Interviewer: The target is Cupin type-2 domain-containing protein: MPVVRSSEGVTHEIHGARFVSYASPRVGSRELCAWRGEIPAGTKAPAHTVDREEVFHLLTGELLITLDGRTERVTAGDTVIIGSGATLAVENPTDRTATSWVTTSVGLTAELADGTRITPPWAN

The starting nanobody, numbered sequentially, is: QVQLVESGGGLVQPGGRLRLSCAASGFTNSIIIMQWYRQSPGTERELVAAIWIGVGYTDYGDSVKGRFTISRDNAKTTVYLEMNSLKPEDTATYYCSADDNEGTYWGRGTQVTVSS

The predicted pose of the binder on its target:
């Protein structure tokens, strides 16, 4: 069935953030994956480097997003294009949860600060 | 049936030490990450420590960095939290979680109380 119902999202709670996966290879997508991100108040996520382009759309709240060393304030309705190979860090300095919709291509991996590579479960 | 069983909680004096364990069983997929969270009544759950099981990469919440250490056993089915220099603000229910690519699973929690 090509429709993934809102109740069928798979929740990954990793490093204090929630990622609700709605599209991934597990449910039959072949090229793109997508998730809803929930980034709690006060979150300061560590920098990581992604190997696929991500489109990050902020649905609610406000974030500070650092992309290749440059920090921008992102507010609800804004879209961030994170290029393949970019280093990304996300901070929620507010007292409220921020929510986002993110899509990227299947096969995403991330490189952590010490060069370690991981495969994020919400994108696979 | 997936199961995460925490143990090692208890009452300890400020400055004391405690070691928590979380045993994972029933997973049919390889566990990707295991984590410790904690929660006091009336607060949101807070990350304490995480370990990416395959590669061994660790991360910590700011409030425990330098005092707590997460580790795994050789079989990669049990994780530990070594808690040193405990403070009253470390009092909470400590929850283990694991993610096996099919979602995040949670244990029932173990109580840690730091009081004189």
């Amino acid at each position: 069935m090509p429709v993934v119902r809102s109740s069928e999202g798979v929740t990954h709670e990793i490093h204090g953030a929630r990622f609700v996966s709605y599209a991934s290879p597990r449910v039959g997508s072949r090229e793109l994956c997508a998730w809803r991100g929930e980034i709690p108040a006060g979150t300061k996520a560590p920098a990581h480097t992604v190997d696929r382009e991500e489109v990050f759309h902020l649905l609610t709240g406000e974030l500070l997003i650092t992309l290749d060393g440059r920090t921008e304030r992102v507010t609800a309705g804004d879209t961030v294009i994170i290029g393949s190979g970019a280093t990304l860090a996300v901070e929620n300095p507010t007292d409220r949860t921020a929510t986002s919709w993110v899509t990227t291509s299947v096969g995403l991996t991330a490189e952590l600060a010490d060069g370690t590579r991981i495969t994020p479960p919400w994108a696979n | 049936q997936v199961q995460l069983v925490e143990s090692g909680g208890g009452l300890v004096q400020p400055g004391g030490r405690l070691r928590l364990s979380c045993a994972a069983s029933g997973f049919t997929n390889s566990i990707i990450i295991m984590q410790w969270y904690r929660q006091s009544p009336g607060t949101e759950r807070e990350l304490v420590a995480a370990i990416w099981i395959g590669v061994g990469y660790t991360d910590y919440g700011d409030s425990v960095k330098g005092r707590f250490t997460i580790s795994r056993d050789n079989a990669k089915t049990t994780v530990y939290l070594e808690m040193n220099s405990l403070k009253p603000e470390d009092t909470a229910t400590y929850y283990c979680s694991a993610d096996d690519n099919e979602g995040t699973y949670w244990g029932r929690g173990t109580q840690v109380t730091v009081s004189s």

Designer: All structures and outcomes here are computed predictions, with none confirmed by experiment.

Interviewer: What happens in the first round, with D59L+G103H?

Designer: The binder's Asp59, in CDR2, rests against target His15, while Gly103, in CDR3, grazes target Val10, Thr11 and His12. Predicted affinity falls sharply. No reliable bound arrangement emerges, so neither substitution can be singled out.

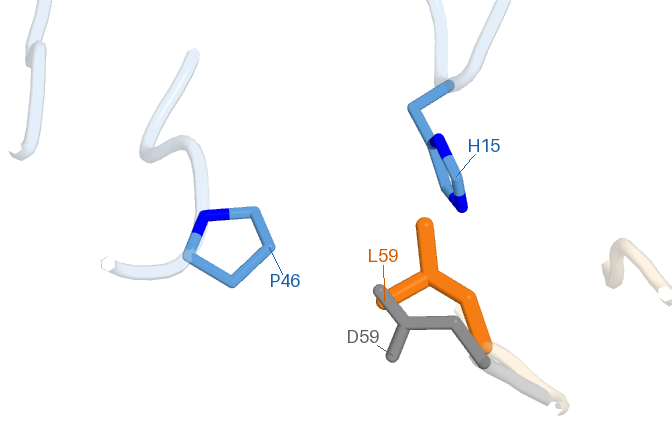
D59L beside target His15 and Pro46, with the old side chain gray, the new one orange and target residues blue. Here and below, any dashes link polar atoms that lie close in one sampled model; a bond that most other predictions lack is treated as absent in the text.

Interviewer: What about E102R?

Designer: Glu102 in CDR3 forms a salt bridge with target Arg26. The substitution is predicted to improve binding, and this becomes the parent for further changes. Arg102 puts a positive charge near another, which would normally repel, so the contacts don't explain the gain.

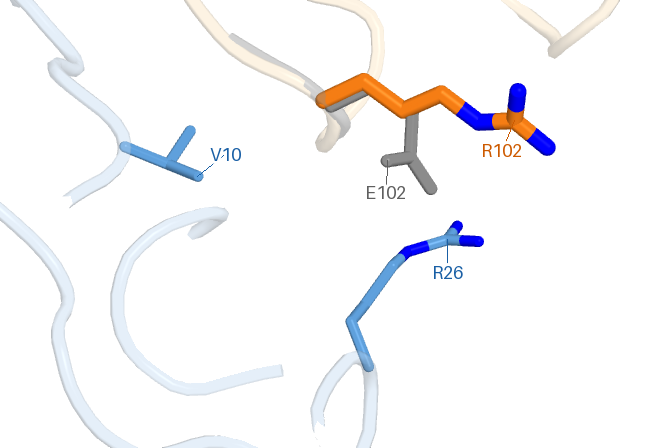
E102R with target Val10 and Arg26.

Interviewer: And G103F+T104D?

Designer: Gly103 skims the target's Val10 to His12 stretch. Binder Thr104 lies against that strand's His12 and hydrogen-bonds to its backbone at Thr11 and Glu13. Predicted affinity falls. Phe103 meets Val10, but Asp104 keeps only the Glu13 bond, so looser pairing with the strand may contribute.

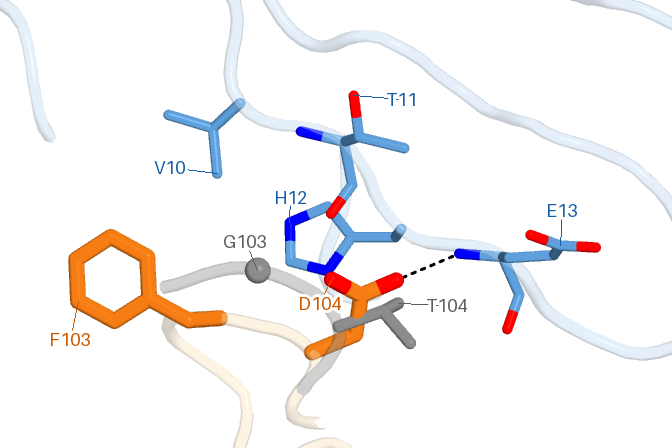
G103F+T104D with target Val10, Thr11, His12 and Glu13.

Interviewer: How does D100Y+G103A fare?

Designer: In CDR3, Asp100 has no consistent target contact, and Gly103 only brushes that strand. The pair is predicted to impair binding severely. The complex becomes uncertain, perhaps because these residues shape the loop.

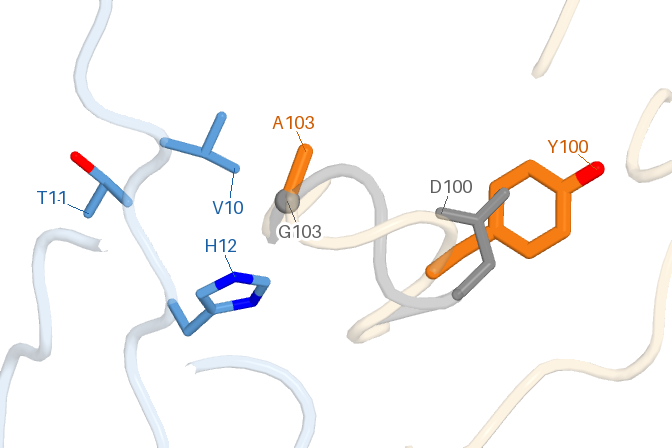
D100Y+G103A with target Val10, Thr11 and His12.

Interviewer: What does D59F+D99N do?

Designer: Asp59 touches target His15. Asp99 in CDR3 hydrogen-bonds to target His12 and contacts Ile14 and Pro121. Predicted affinity falls steeply, leaving no dependable structure from which to separate the two effects.

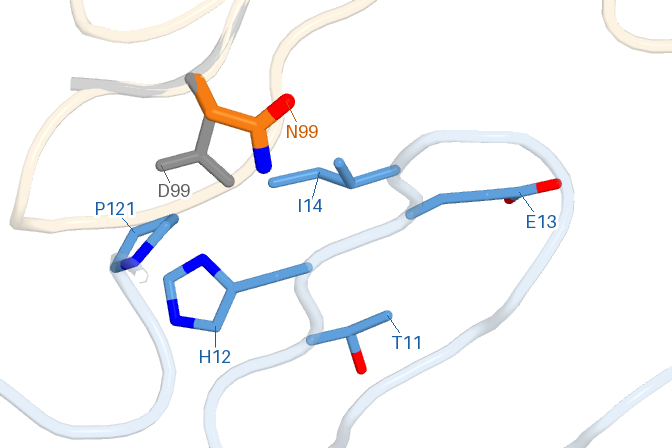
D99N with target His12, Ile14 and Pro121.

Interviewer: And Y57N alone?

Designer: Tyr57 in CDR2 lies across target Leu112, Asp114 and Thr116. This substitution is predicted to impair binding. Asn57 hydrogen-bonds to Asp114 and still touches Thr116 but loses Leu112, suggesting that a polar bond cannot replace the ring's hydrophobic cover.

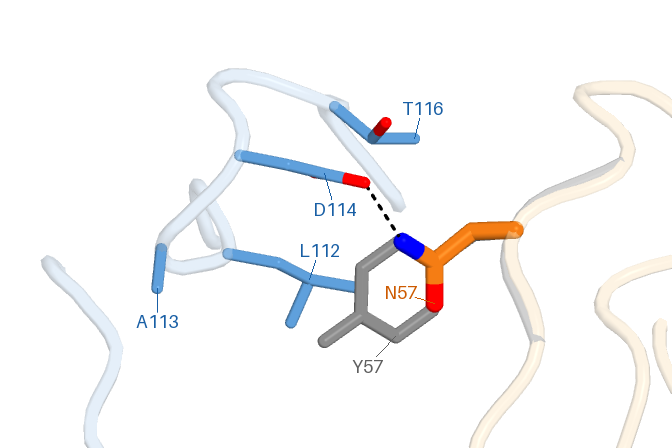
Y57N with target Leu112, Asp114 and Thr116.

Interviewer: What comes of D99T+N101L?

Designer: Asp99 bonds to target His12, while binder Asn101 lightly touches target His12, Arg26, Pro121 and Asn124. There is a large fall in predicted affinity. Thr99 still meets His12 but loses the hydrogen bond, along with Ile14 and Pro121. Leu101 adds a backbone bond to His12 and packing against Pro121, apparently without compensating.

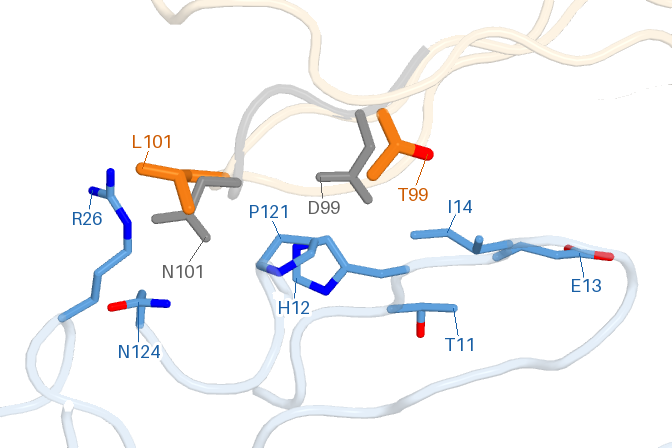
D99T+N101L with target His12, Ile14, Arg26 and Pro121.

Interviewer: How about Y57F+G103L?

Designer: Tyr57 covers target Leu112, Asp114 and Thr116, and Gly103 sits by target Val10. Binding is predicted to be greatly impaired. Phe57 loses Thr116, and Leu103 gains no firm contact. The missing hydroxyl or the loss of glycine's flexibility could be responsible.

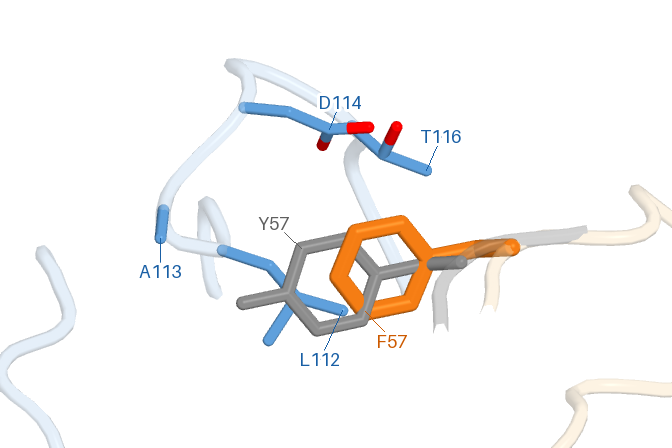
Y57F with target Leu112, Asp114 and Thr116.

Interviewer: What happens with V55E+N101G?

Designer: Val55 in CDR2 contacts target Thr116, and Asn101 has only glancing contacts, including target Arg26. Predicted affinity rises, and both substitutions join the parent. Glu55 reaches target Ile118 as well as Thr116, and the Gly101 backbone hydrogen-bonds to Arg26. Longer reach and a more pliable loop may both help, though that backbone bond also appears in some poorer variants.

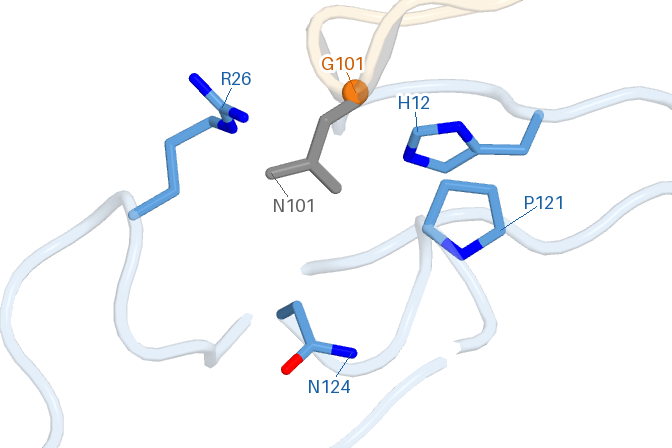
N101G with target His12, Arg26, Pro121 and Asn124.

Interviewer: And A50S+D59R?

Designer: Both CDR2 residues face target His15, Ala50 barely reaching it and Asp59 resting against it. The pair is predicted to improve binding and is carried forward. Ser50, Arg59 and the binder's Trp52 now all hydrogen-bond to His15, and Arg59 also reaches target Pro46. This polar network plausibly explains the gain, though neither substitution is tested alone.

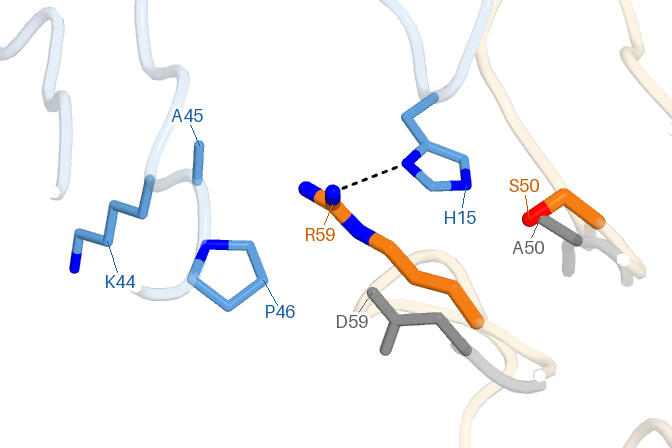
A50S+D59R with target His15, Lys44, Ala45 and Pro46.

Interviewer: What does D99N do by itself?

Designer: Asp99 hydrogen-bonds to target His12 and lies against Pro121. Predicted affinity falls sharply, and the binder can no longer be placed reliably. Asparagine is similar in size but neutral, so the carboxylate probably matters as a partner for the histidine.

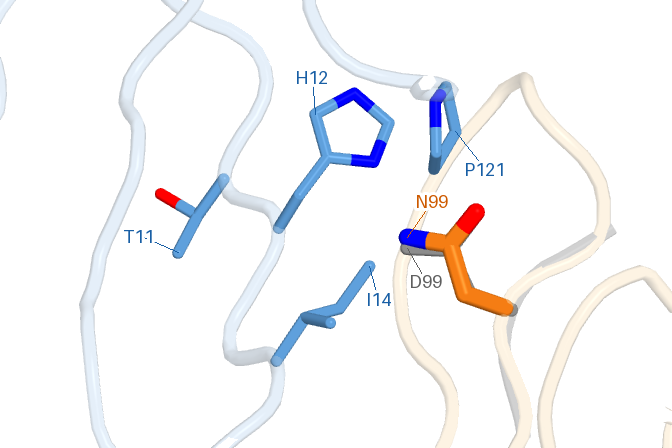
D99N with target Thr11, His12, Ile14 and Pro121.

Interviewer: How does N29G+E55D turn out?

Designer: Asn29 in CDR1 makes no lasting contact, while Glu55 touches target Thr116 and Ile118. This round is predicted to impair binding heavily. Asp55 loses Ile118, and binder Trp52 loses target His15. The shorter side chain may be at fault, although Gly29, still out of contact, could loosen CDR1.

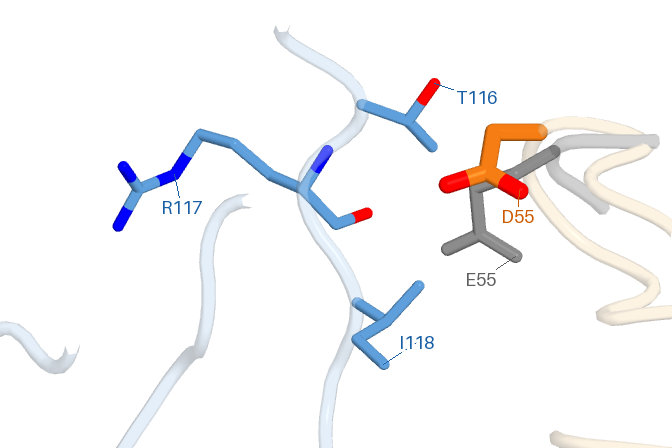
E55D with target Thr116, Arg117 and Ile118.

Interviewer: What about G101F?

Designer: Gly101 bonds through its backbone to target Arg26. Predicted affinity falls a long way. Phe101 loses that bond and merely grazes target His12, Arg26 and Pro121, while binder Trp52 leaves Pro121. The bulky ring probably disturbs how the loop sits.

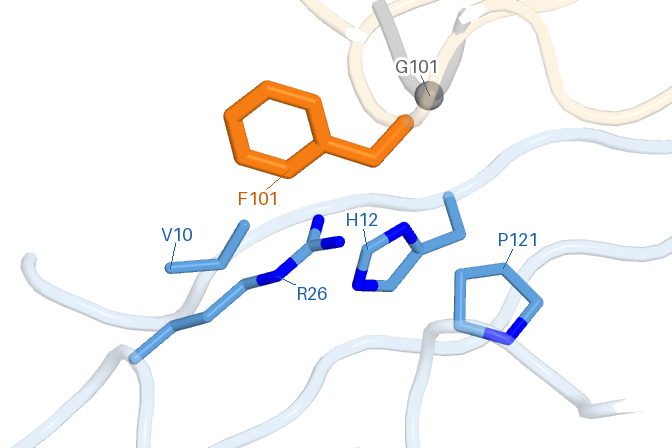
G101F with target Val10, His12, Arg26 and Pro121.

Interviewer: And S50K+D99P?

Designer: Ser50 and Asp99 hydrogen-bond to target His15 and His12, respectively. Together the substitutions are predicted to impair binding severely. No trustworthy complex results, but lysine may crowd His15, and proline removes the carboxylate while constraining the backbone.

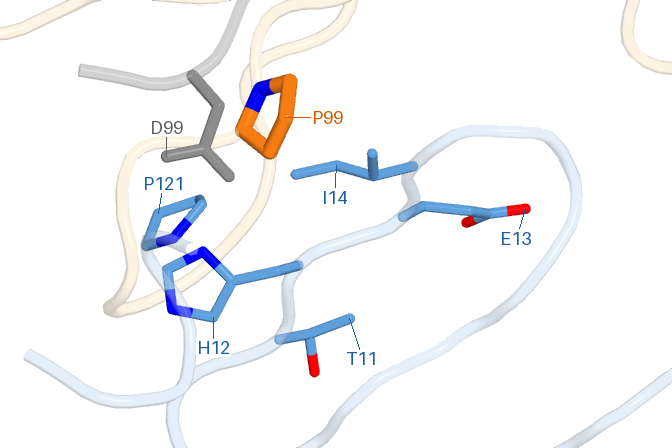
D99P with target His12, Ile14 and Pro121.

Interviewer: What follows from R59D+D99T?

Designer: Arg59 engages target His15 and Pro46, and Asp99 holds target His12. Predicted affinity falls steeply. The binder's placement is unresolved, possibly because bonds to both histidines are disrupted at once.

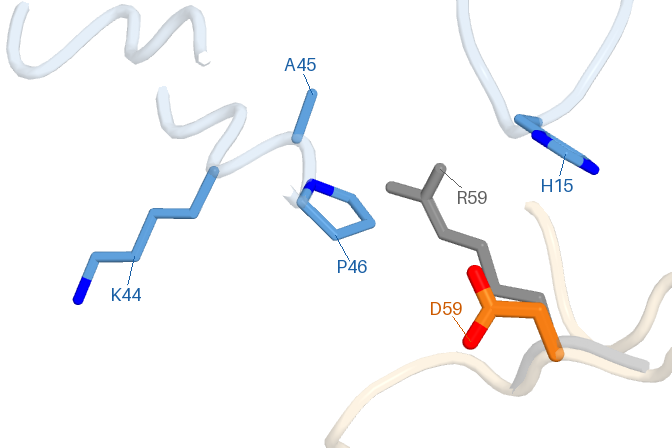
R59D with target His15, Lys44, Ala45 and Pro46.

Interviewer: How about S50N+Y57R?

Designer: Ser50 bonds to target His15, and Tyr57 covers the target's Leu112 patch. Binding is predicted to be strongly impaired, with no credible structure to inspect. Asparagine may fit poorly beside His15, or arginine may be a poor substitute for the flat ring.

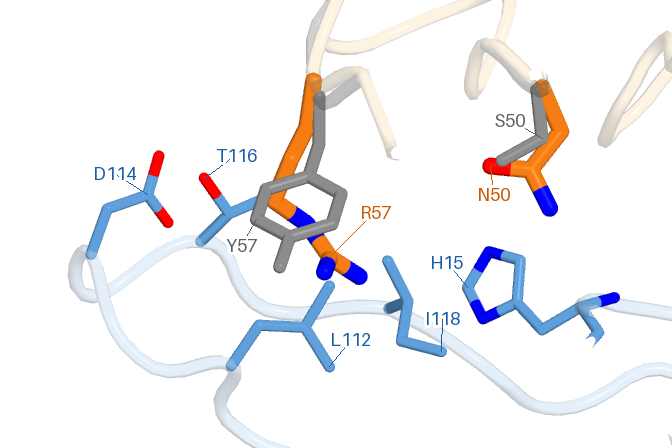
S50N+Y57R with target His15, Leu112, Asp114 and Thr116.

Interviewer: What does W52S+G101Q do?

Designer: Trp52 in CDR2 spans target His15, Ile118 and Pro121, and Gly101 bonds to target Arg26. Predicted affinity falls greatly, and the binding mode is unclear. Serine is unlikely to cover as much surface as tryptophan, but Gln101 could also contribute.

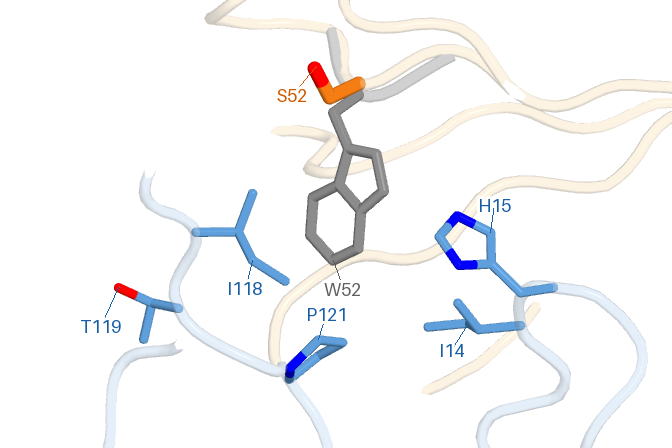
W52S with target Ile14, His15, Ile118 and Pro121.

Interviewer: And G101W+G103Y?

Designer: Gly101 meets target Arg26, and Gly103 skirts target Val10 to His12. The pair is predicted to impair binding drastically. No convincing complex appears, perhaps because two large rings prevent CDR3 from adopting its bound shape.

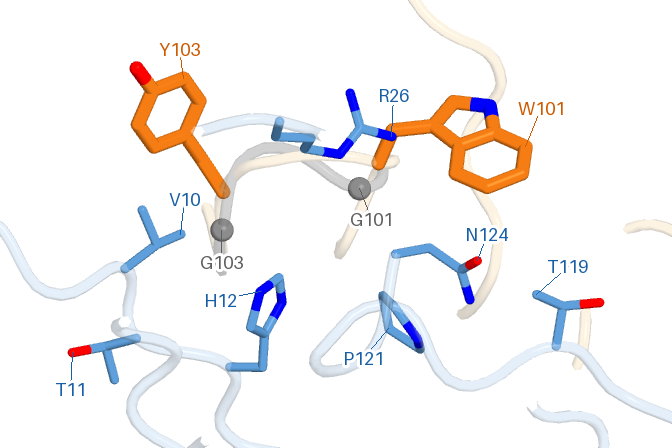
G101W+G103Y with target Val10, His12, Arg26 and Pro121.

Interviewer: What happens with Y57W?

Designer: Tyr57 rests on target Leu112, Asp114 and Thr116. Predicted affinity is essentially unchanged, so the parent stays. Trp57 keeps Leu112 and Thr116 and trades Asp114 for target His15, while binder Arg59 loses its His15 hydrogen bond. The gains and losses may cancel.

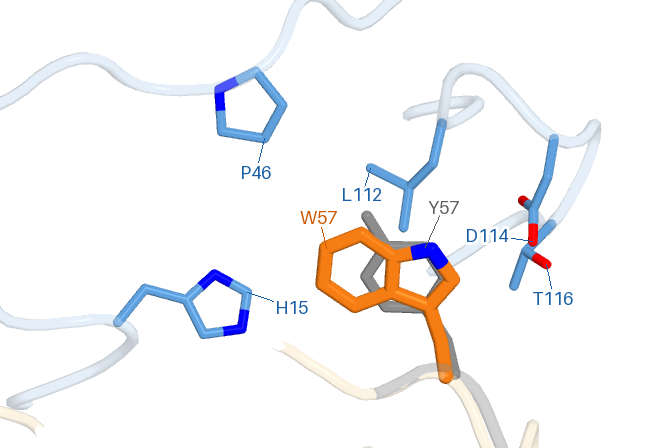
Y57W with target His15, Leu112, Asp114 and Thr116.

Interviewer: Which design comes out best overall?

Designer: The one carrying A50S+V55E+D59R+N101G+E102R, whose predicted affinity rises far above the starting design's: QVQLVESGGGLVQPGGRLRLSCAASGFTNSIIIMQWYRQSPGTERELVASIWIGEGYTRYGDSVKGRFTISRDNAKTTVYLEMNSLKPEDTATYYCSADDGRGTYWGRGTQVTVSS

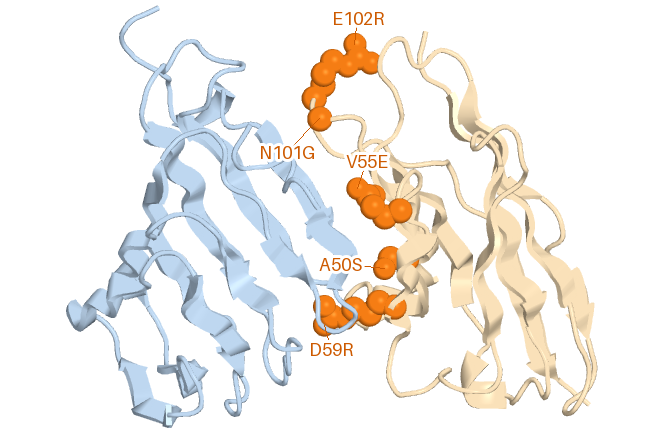
The final complex, with the target pale blue, the binder pale orange and side chains that differ from the start as orange spheres.

Interviewer: What does this target want from a binder?

Designer: The predictions favor a grip on the target's Thr11 to Gly16 segment. Binder Gln35, Tyr37 and Thr104 hydrogen-bond to its backbone, Ile33, Leu47 and Trp106 pack against it, and Arg45 forms a salt bridge with target Glu13. Its histidines favor polar partners: binder Asp99 for His12, where even asparagine fares poorly, and Ser50, Trp52 and Arg59 for His15.

On the neighboring target surface from Leu112 to Pro121, they favor the binder's broad Trp52 ring, tyrosine or tryptophan at 57, and probably glutamate's reach at 55. In CDR3 they favor glycine at 101 and, for unclear reasons, arginine over glutamate at 102. They argue against replacing Asp99, removing the ring at 57 or putting a bulky ring at 101. Keeping Gly103 also looks prudent, though it is only ever changed alongside another residue.